Mutating a minibinder against a DUF3489 domain-containing protein

The target is a DUF3489 domain-containing protein from Caulobacteraceae: MMNQNNMKPAGEGASQPARFSKISQVVALLRRPEGATAAQIMAATGWQAHSVRGAIAGQIRKKLGLTVATEKVGGLTVYRITAA

The starting minibinder is: SEEEIRRIIKEIVKLAKEILESEPSEEKANKYKKIVDELEKIADNKDKDLQELLDEAYYLLFKIENPDQ

This is the structural model for those sequences.
Amino acid sequence: MMNQNNMKPAGEGASQPARFSKISQVVALLRRPEGATAAQIMAATGWQAHSVRGAIAGQIRKKLGLTVATEKVGGLTVYRITAA
Amino acid sequence: SEEEIRRIIKEIVKLAKEILESEPSEEKANKYKKIVDELEKIADNKDKDLQELLDEAYYLLFKIENPDQ
């Protein structure tokens, strides 16, 4: 009855040759002057919160070498790419 | 706090093990086993900076959950 086939496949529109990967989408969000909250990143990627933290810590900070600042704005944690 | 960071790392290890146990592909399971081994070393590490250990643990879990990224 509550059979969970609610795994909604990503839309076919995400089929571009990886140039618009979820990581590149997150980088674009973090480059905005206002940055992005974890909730905004989750909404854009479909990731759970811990996946957002893992992507920032590993893929973005370590592999891409980008500096990501973490700030509190109005009680919300905001991530933002800053100049080195 | 140190206690909370270590608890989070242990939760990450537990989640990674659950993913490994449910993986039907032998090839993927072998790759995940190596990642779980690394996570267990992170959980036991007493020398490195705790925040670095936590970051590494999140990244290793991310690789299991998002292998195409």

The structures and binding effects described here, however plausible, are computed predictions and have not been measured.

The first variant changes E to Y at position 65, in the binder's third helix, where the glutamate lies against target H50 and hydrogen-bonds to it and to target S51. The variant comes out ahead in the prediction and becomes the parent sequence, on which further mutations are made. Y65 gives up both hydrogen bonds but still rests on H50, while binder N66 picks up a bond to S51. A broad aromatic ring probably suits the histidine's flat face.

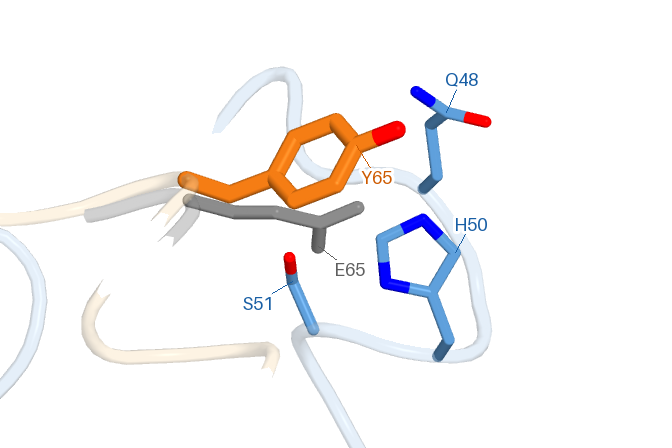
E to Y at position 65, with the old side chain gray, the new one orange and target Q48, H50 and S51 blue. In every panel, a dashed line is a polar contact in that particular model; a bond that most other predictions lack is treated as absent in the text.

The next variant pairs D to L at position 55 with L to K at position 61, third-helix sites that touch target A57 and H50, respectively. The modelled interface deteriorates sharply, with no reliable placement of the binder, and the parent stays. Losing an acid and adding a lysine may be unfavorable on this basic surface, but the two effects cannot be separated.

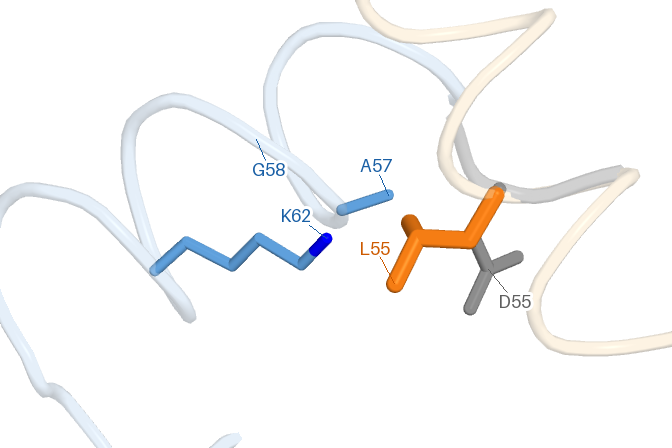
D to L at position 55, overlaid on the parent's pose beside target A57, G58 and K62.

L to R at position 15, in the first helix, comes with N to K at position 30, in the second. Neither old residue touches the target consistently. The pair comes out ahead in the prediction, and both mutations are carried forward. The binder shifts its pose, yet neither new side chain makes a lasting contact, so contacts do not explain the gain.

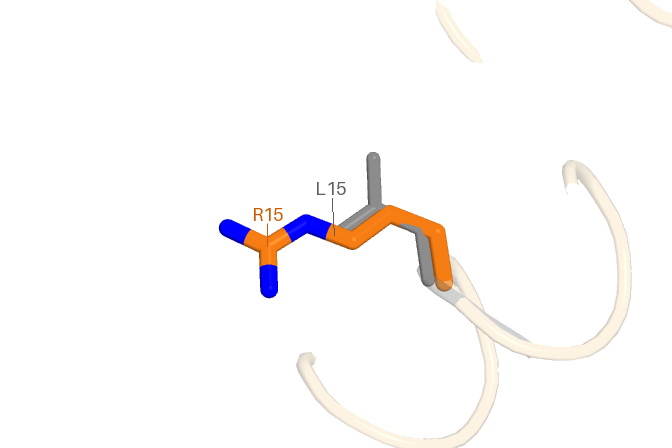
L to R at position 15, with no target residue near enough to draw.

Y to E at position 65 returns the ring lying on target H50 to the original glutamate. This variant falls far behind in the prediction, so Y65 stays. E65 regains its hydrogen bonds to target H50 and S51, the pose moves, and binder F62 meets target I23. However, binder N66 loses its bond to S51, and binder Q69 its backbone hydrogen bond to target Q59. Hydrogen bonds gained at one position can apparently cost more useful interactions elsewhere.

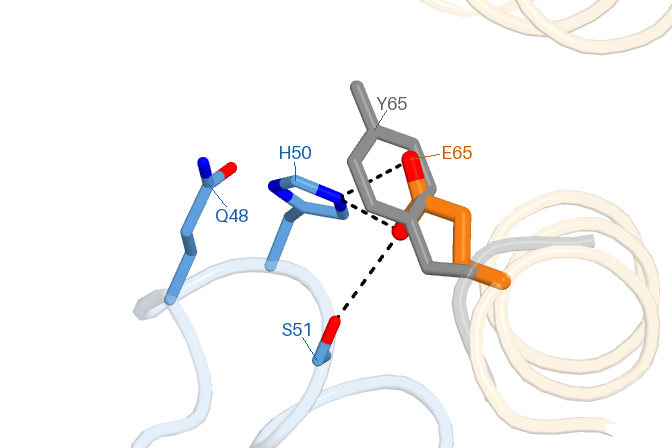
Y to E at position 65, beside target Q48, H50 and S51.

Y to L at position 59 replaces a third-helix ring that covers target G58 and Q59. The modelled interface deteriorates greatly, and the mutation is dropped. No dependable bound structure emerges. Glycine leaves the target's backbone exposed, and a flat ring plausibly fits over it better than a branched leucine.

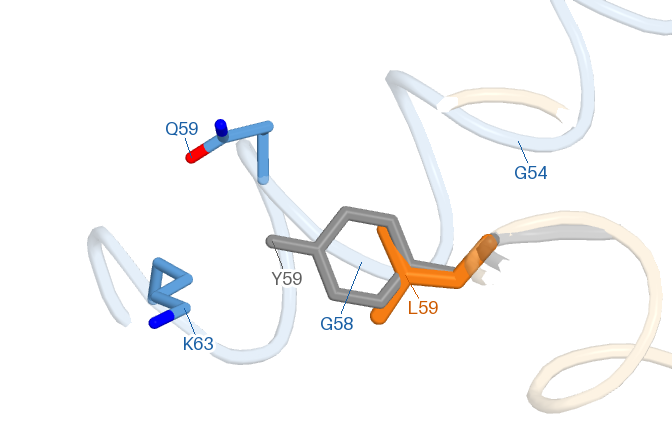
Y to L at position 59, overlaid on the parent's pose beside target G54, G58, Q59 and K63.

N to H at position 66 alters the loop after the third helix, where the asparagine touches target W47 and hydrogen-bonds to target W47 and S51. The modelled interface improves, and H66 joins the parent sequence. It lies against W47 and keeps only the bond to S51. Meanwhile, binder F62 gains contact with target Q59, and binder Q69 stops leaning on target K22. Histidine may help by offering the tryptophan a ring while remaining a polar partner for the serine.

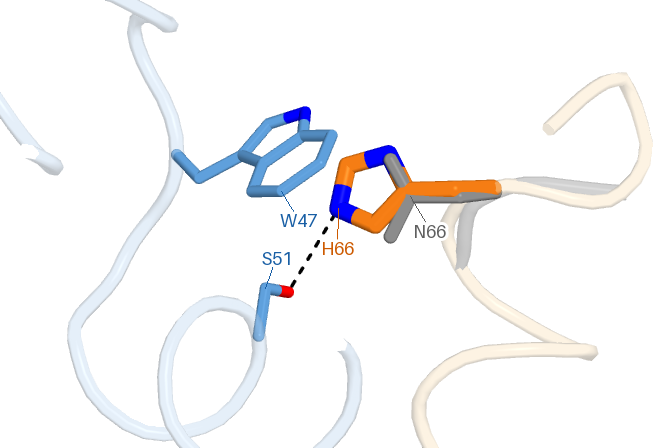
N to H at position 66 beside target W47 and S51, with the old binder overlaid on the new pose.

D to W at position 55 puts the largest side chain in place of a small acid that touches target A57. The variant comes out far behind in the prediction, without a credible pose, and is discarded. Together with the earlier leucine variant, this suggests that the site prefers something small or negative, perhaps because target R61 and K62 are close.

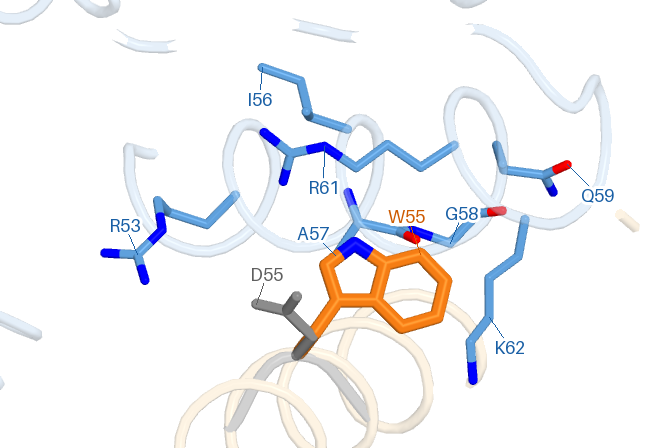
D to W at position 55, overlaid on the parent's pose near target R53, A57, R61 and K62.

Y to D at position 58 exchanges a third-helix ring that sits against target H50 and R53. The modelled interface deteriorates severely, so the parent keeps Y58. The binder's position becomes uncertain. Although an aspartate could in principle pair with the arginine, it is probably too short to replace the ring's packing surface.

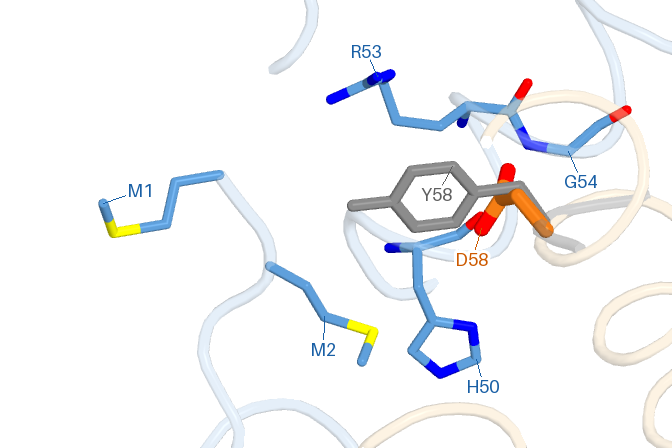
Y to D at position 58, overlaid on the parent's pose near target H50, R53 and G54.

K to N at position 30 reverts a second-helix residue that has no stable target partner. The prediction is about level, and K30 remains in the parent. The pose shifts, but N30 finds no partner either. Because the lysine is dispensable here, R15 is the likelier source of that pair's earlier gain.

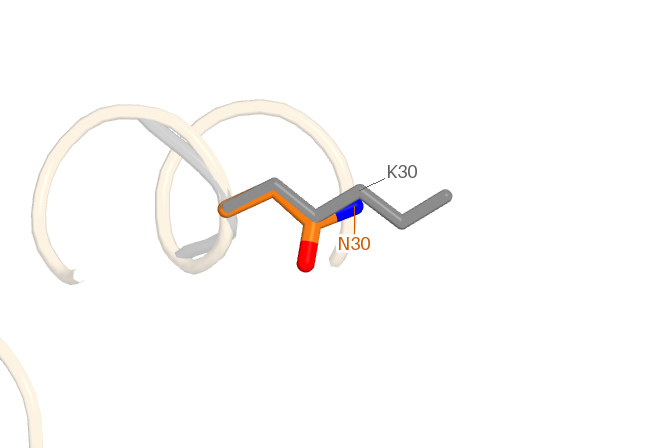
K to N at position 30, with the old binder overlaid on the new pose and no target residue nearby.

E to L at position 11 changes a first-helix residue with no persistent target contact. The modelled interface is essentially unchanged, and the mutation is not kept. Leucine does not engage the target either, which may be why exchanging a charge for a hydrophobic group matters so little.

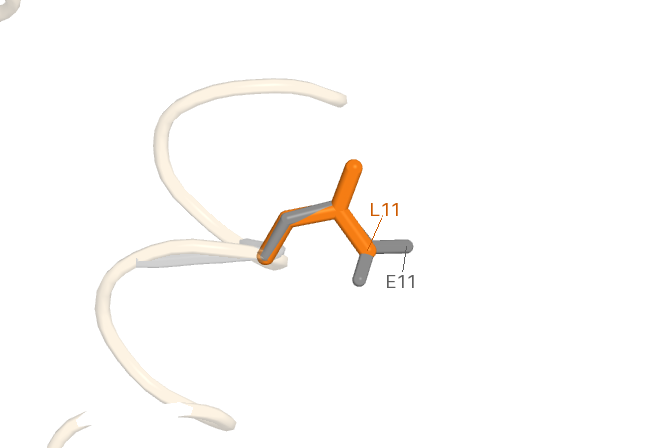
E to L at position 11, with the old binder overlaid on the new pose and no target residue nearby.

Another variant combines Y to F at position 58 with H to Y at position 66. In the parent, Y58 touches target H50 and R53, while H66 rests on target W47 and bonds to target S51. The pair lands far behind in the prediction and is set aside, with no trustworthy pose. The missing hydroxyl at 58, the larger ring at 66, or both could be responsible. Keeping both positions aromatic is evidently not enough.

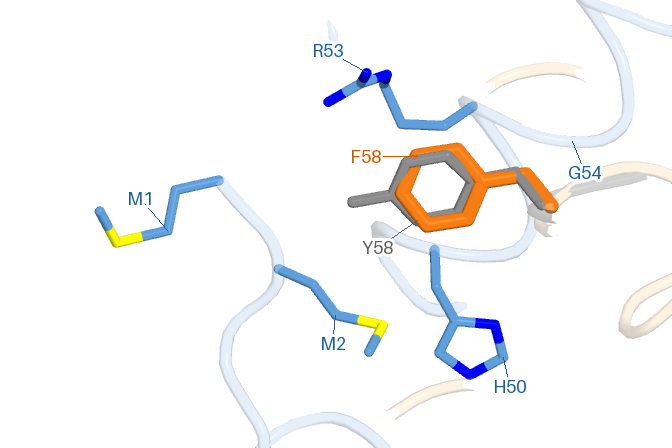
Y to F at position 58, overlaid on the parent's pose near target H50, R53 and G54.

L to Y at position 61 enlarges a third-helix side chain that touches target H50. The modelled interface deteriorates markedly, and L61 is retained. Y61 still meets H50, but its neighbors adjust: binder Y59 trades target Q59 for K62, binder Y65 hydrogen-bonds to target Q48, and binder H66 presses on target S51. Another ring around H50 may crowd the fit, despite the added contacts.

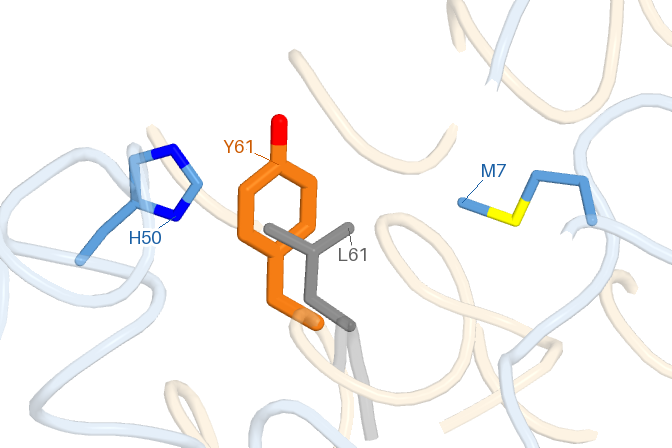
L to Y at position 61, beside target M7 and H50.

E to D at position 11 and I to D at position 12 alter first-helix neighbors, neither in regular contact with the target. This variant comes out behind in the prediction and is not adopted. The aspartates form no lasting target contacts, though binder H66 now packs against target S51. The cause may lie within the binder, since aspartate is a poor helix former and I12 may support the core.

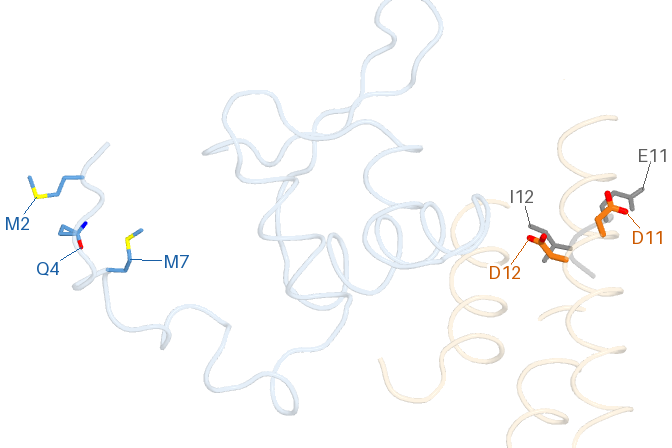
E to D at position 11 and I to D at position 12, with target M2, Q4 and M7.

R to F at position 7, in the first helix, accompanies E to D at position 56, in the third. R7 has no consistent target contact, whereas E56 forms a salt bridge with target K62. The variant roughly ties in the prediction, leaving the parent as it is. F7 gains no stable contact and D56 preserves the salt bridge, suggesting that either acid can reach the flexible lysine.

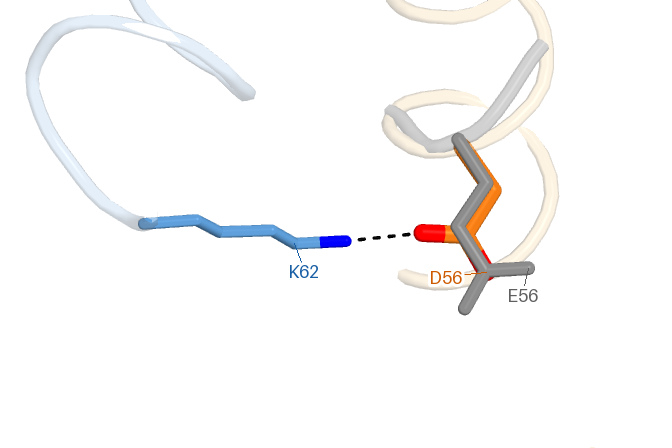
E to D at position 56, beside target K62.

Y to G at position 59 removes the side chain lying over target G58 and Q59. The prediction puts this variant far behind, with no well-defined complex, and Y59 stays. As with leucine, loss of the ring is a likely cause, and glycine may also loosen the binder's helix.

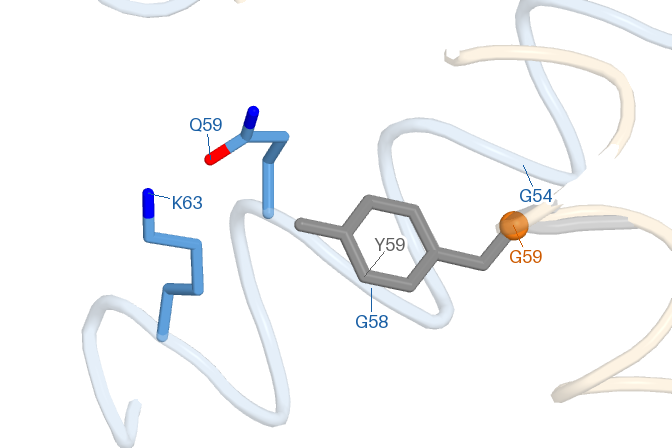
Y to G at position 59, overlaid on the parent's pose beside target G54, G58, Q59 and K63.

Y to H at position 65 swaps the ring on target H50 for a smaller, more polar one. The modelled interface deteriorates substantially, so the tyrosine is kept. H65 still touches H50, and binder H66 adds a hydrogen bond to target W47, so the contacts alone do not explain the loss. Considered alongside glutamate, the result points to a need for tyrosine's broader, less polar surface.

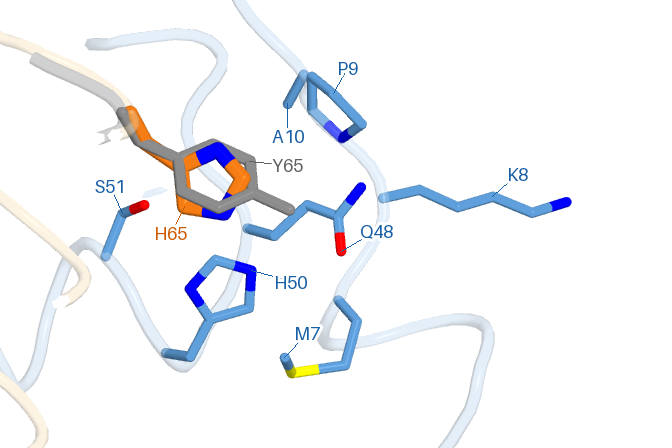
Y to H at position 65, near target residues including Q48, H50 and S51.

Y to W at position 58 and Y to K at position 59 replace adjacent tyrosines, the first touching target H50 and R53 and the second target G58 and Q59. The variant comes out far behind in the prediction and is dropped, with no convincing bound arrangement. Tryptophan may be too bulky, and lysine brings positive charge toward a basic patch, but neither effect is isolated.

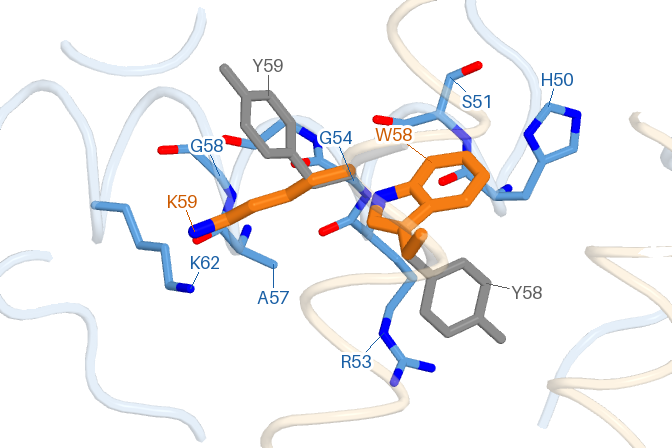
Y to W at position 58 and Y to K at position 59, overlaid on the parent's pose near target H50, R53, G58 and K62.

The best design overall carries L to R at position 15, N to K at position 30, E to Y at position 65 and N to H at position 66. It comes out far ahead of the start in the prediction, with a confidently modelled interface.

Its sequence is: SEEEIRRIIKEIVKRAKEILESEPSEEKAKKYKKIVDELEKIADNKDKDLQELLDEAYYLLFKIYHPDQ

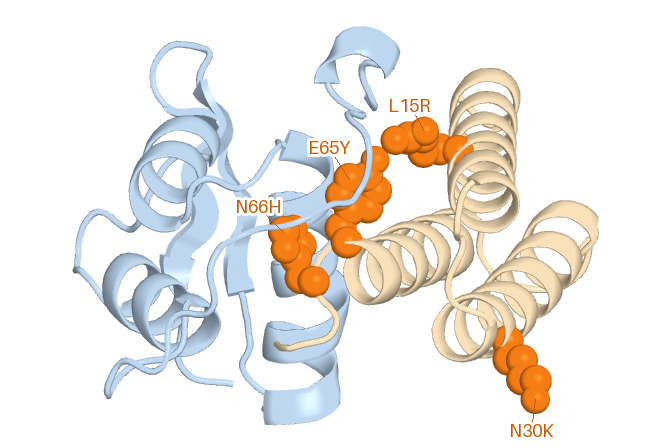
The whole final complex, with the target pale blue, the binder pale orange and side chains that differ from the start as orange spheres.

Against this target, the predictions favor an interface carried by the binder's third helix and the loop after it. Tyrosines at 58 and 65 and a leucine at 61 surround target H50, while a tyrosine at 59 covers target G58 and Q59. At 66, histidine combines packing against target W47 with a hydrogen bond to target S51. A small acid suits position 55, and either acid at 56 pairs with target K62. Binder F62 spans target W47, S51, G54, A55 and Q59, and binder Q69 hydrogen-bonds to the backbone of target K22 and I23, though neither position is tested by mutation. Away from the interface, arginine at 15 appears helpful.

The predictions disfavor replacing any of those three tyrosines, placing a large hydrophobic residue at 55, enlarging 61 to tyrosine, or putting aspartates at both 11 and 12. On this surface, they tend to favor well-fitted rings over additional hydrogen bonds.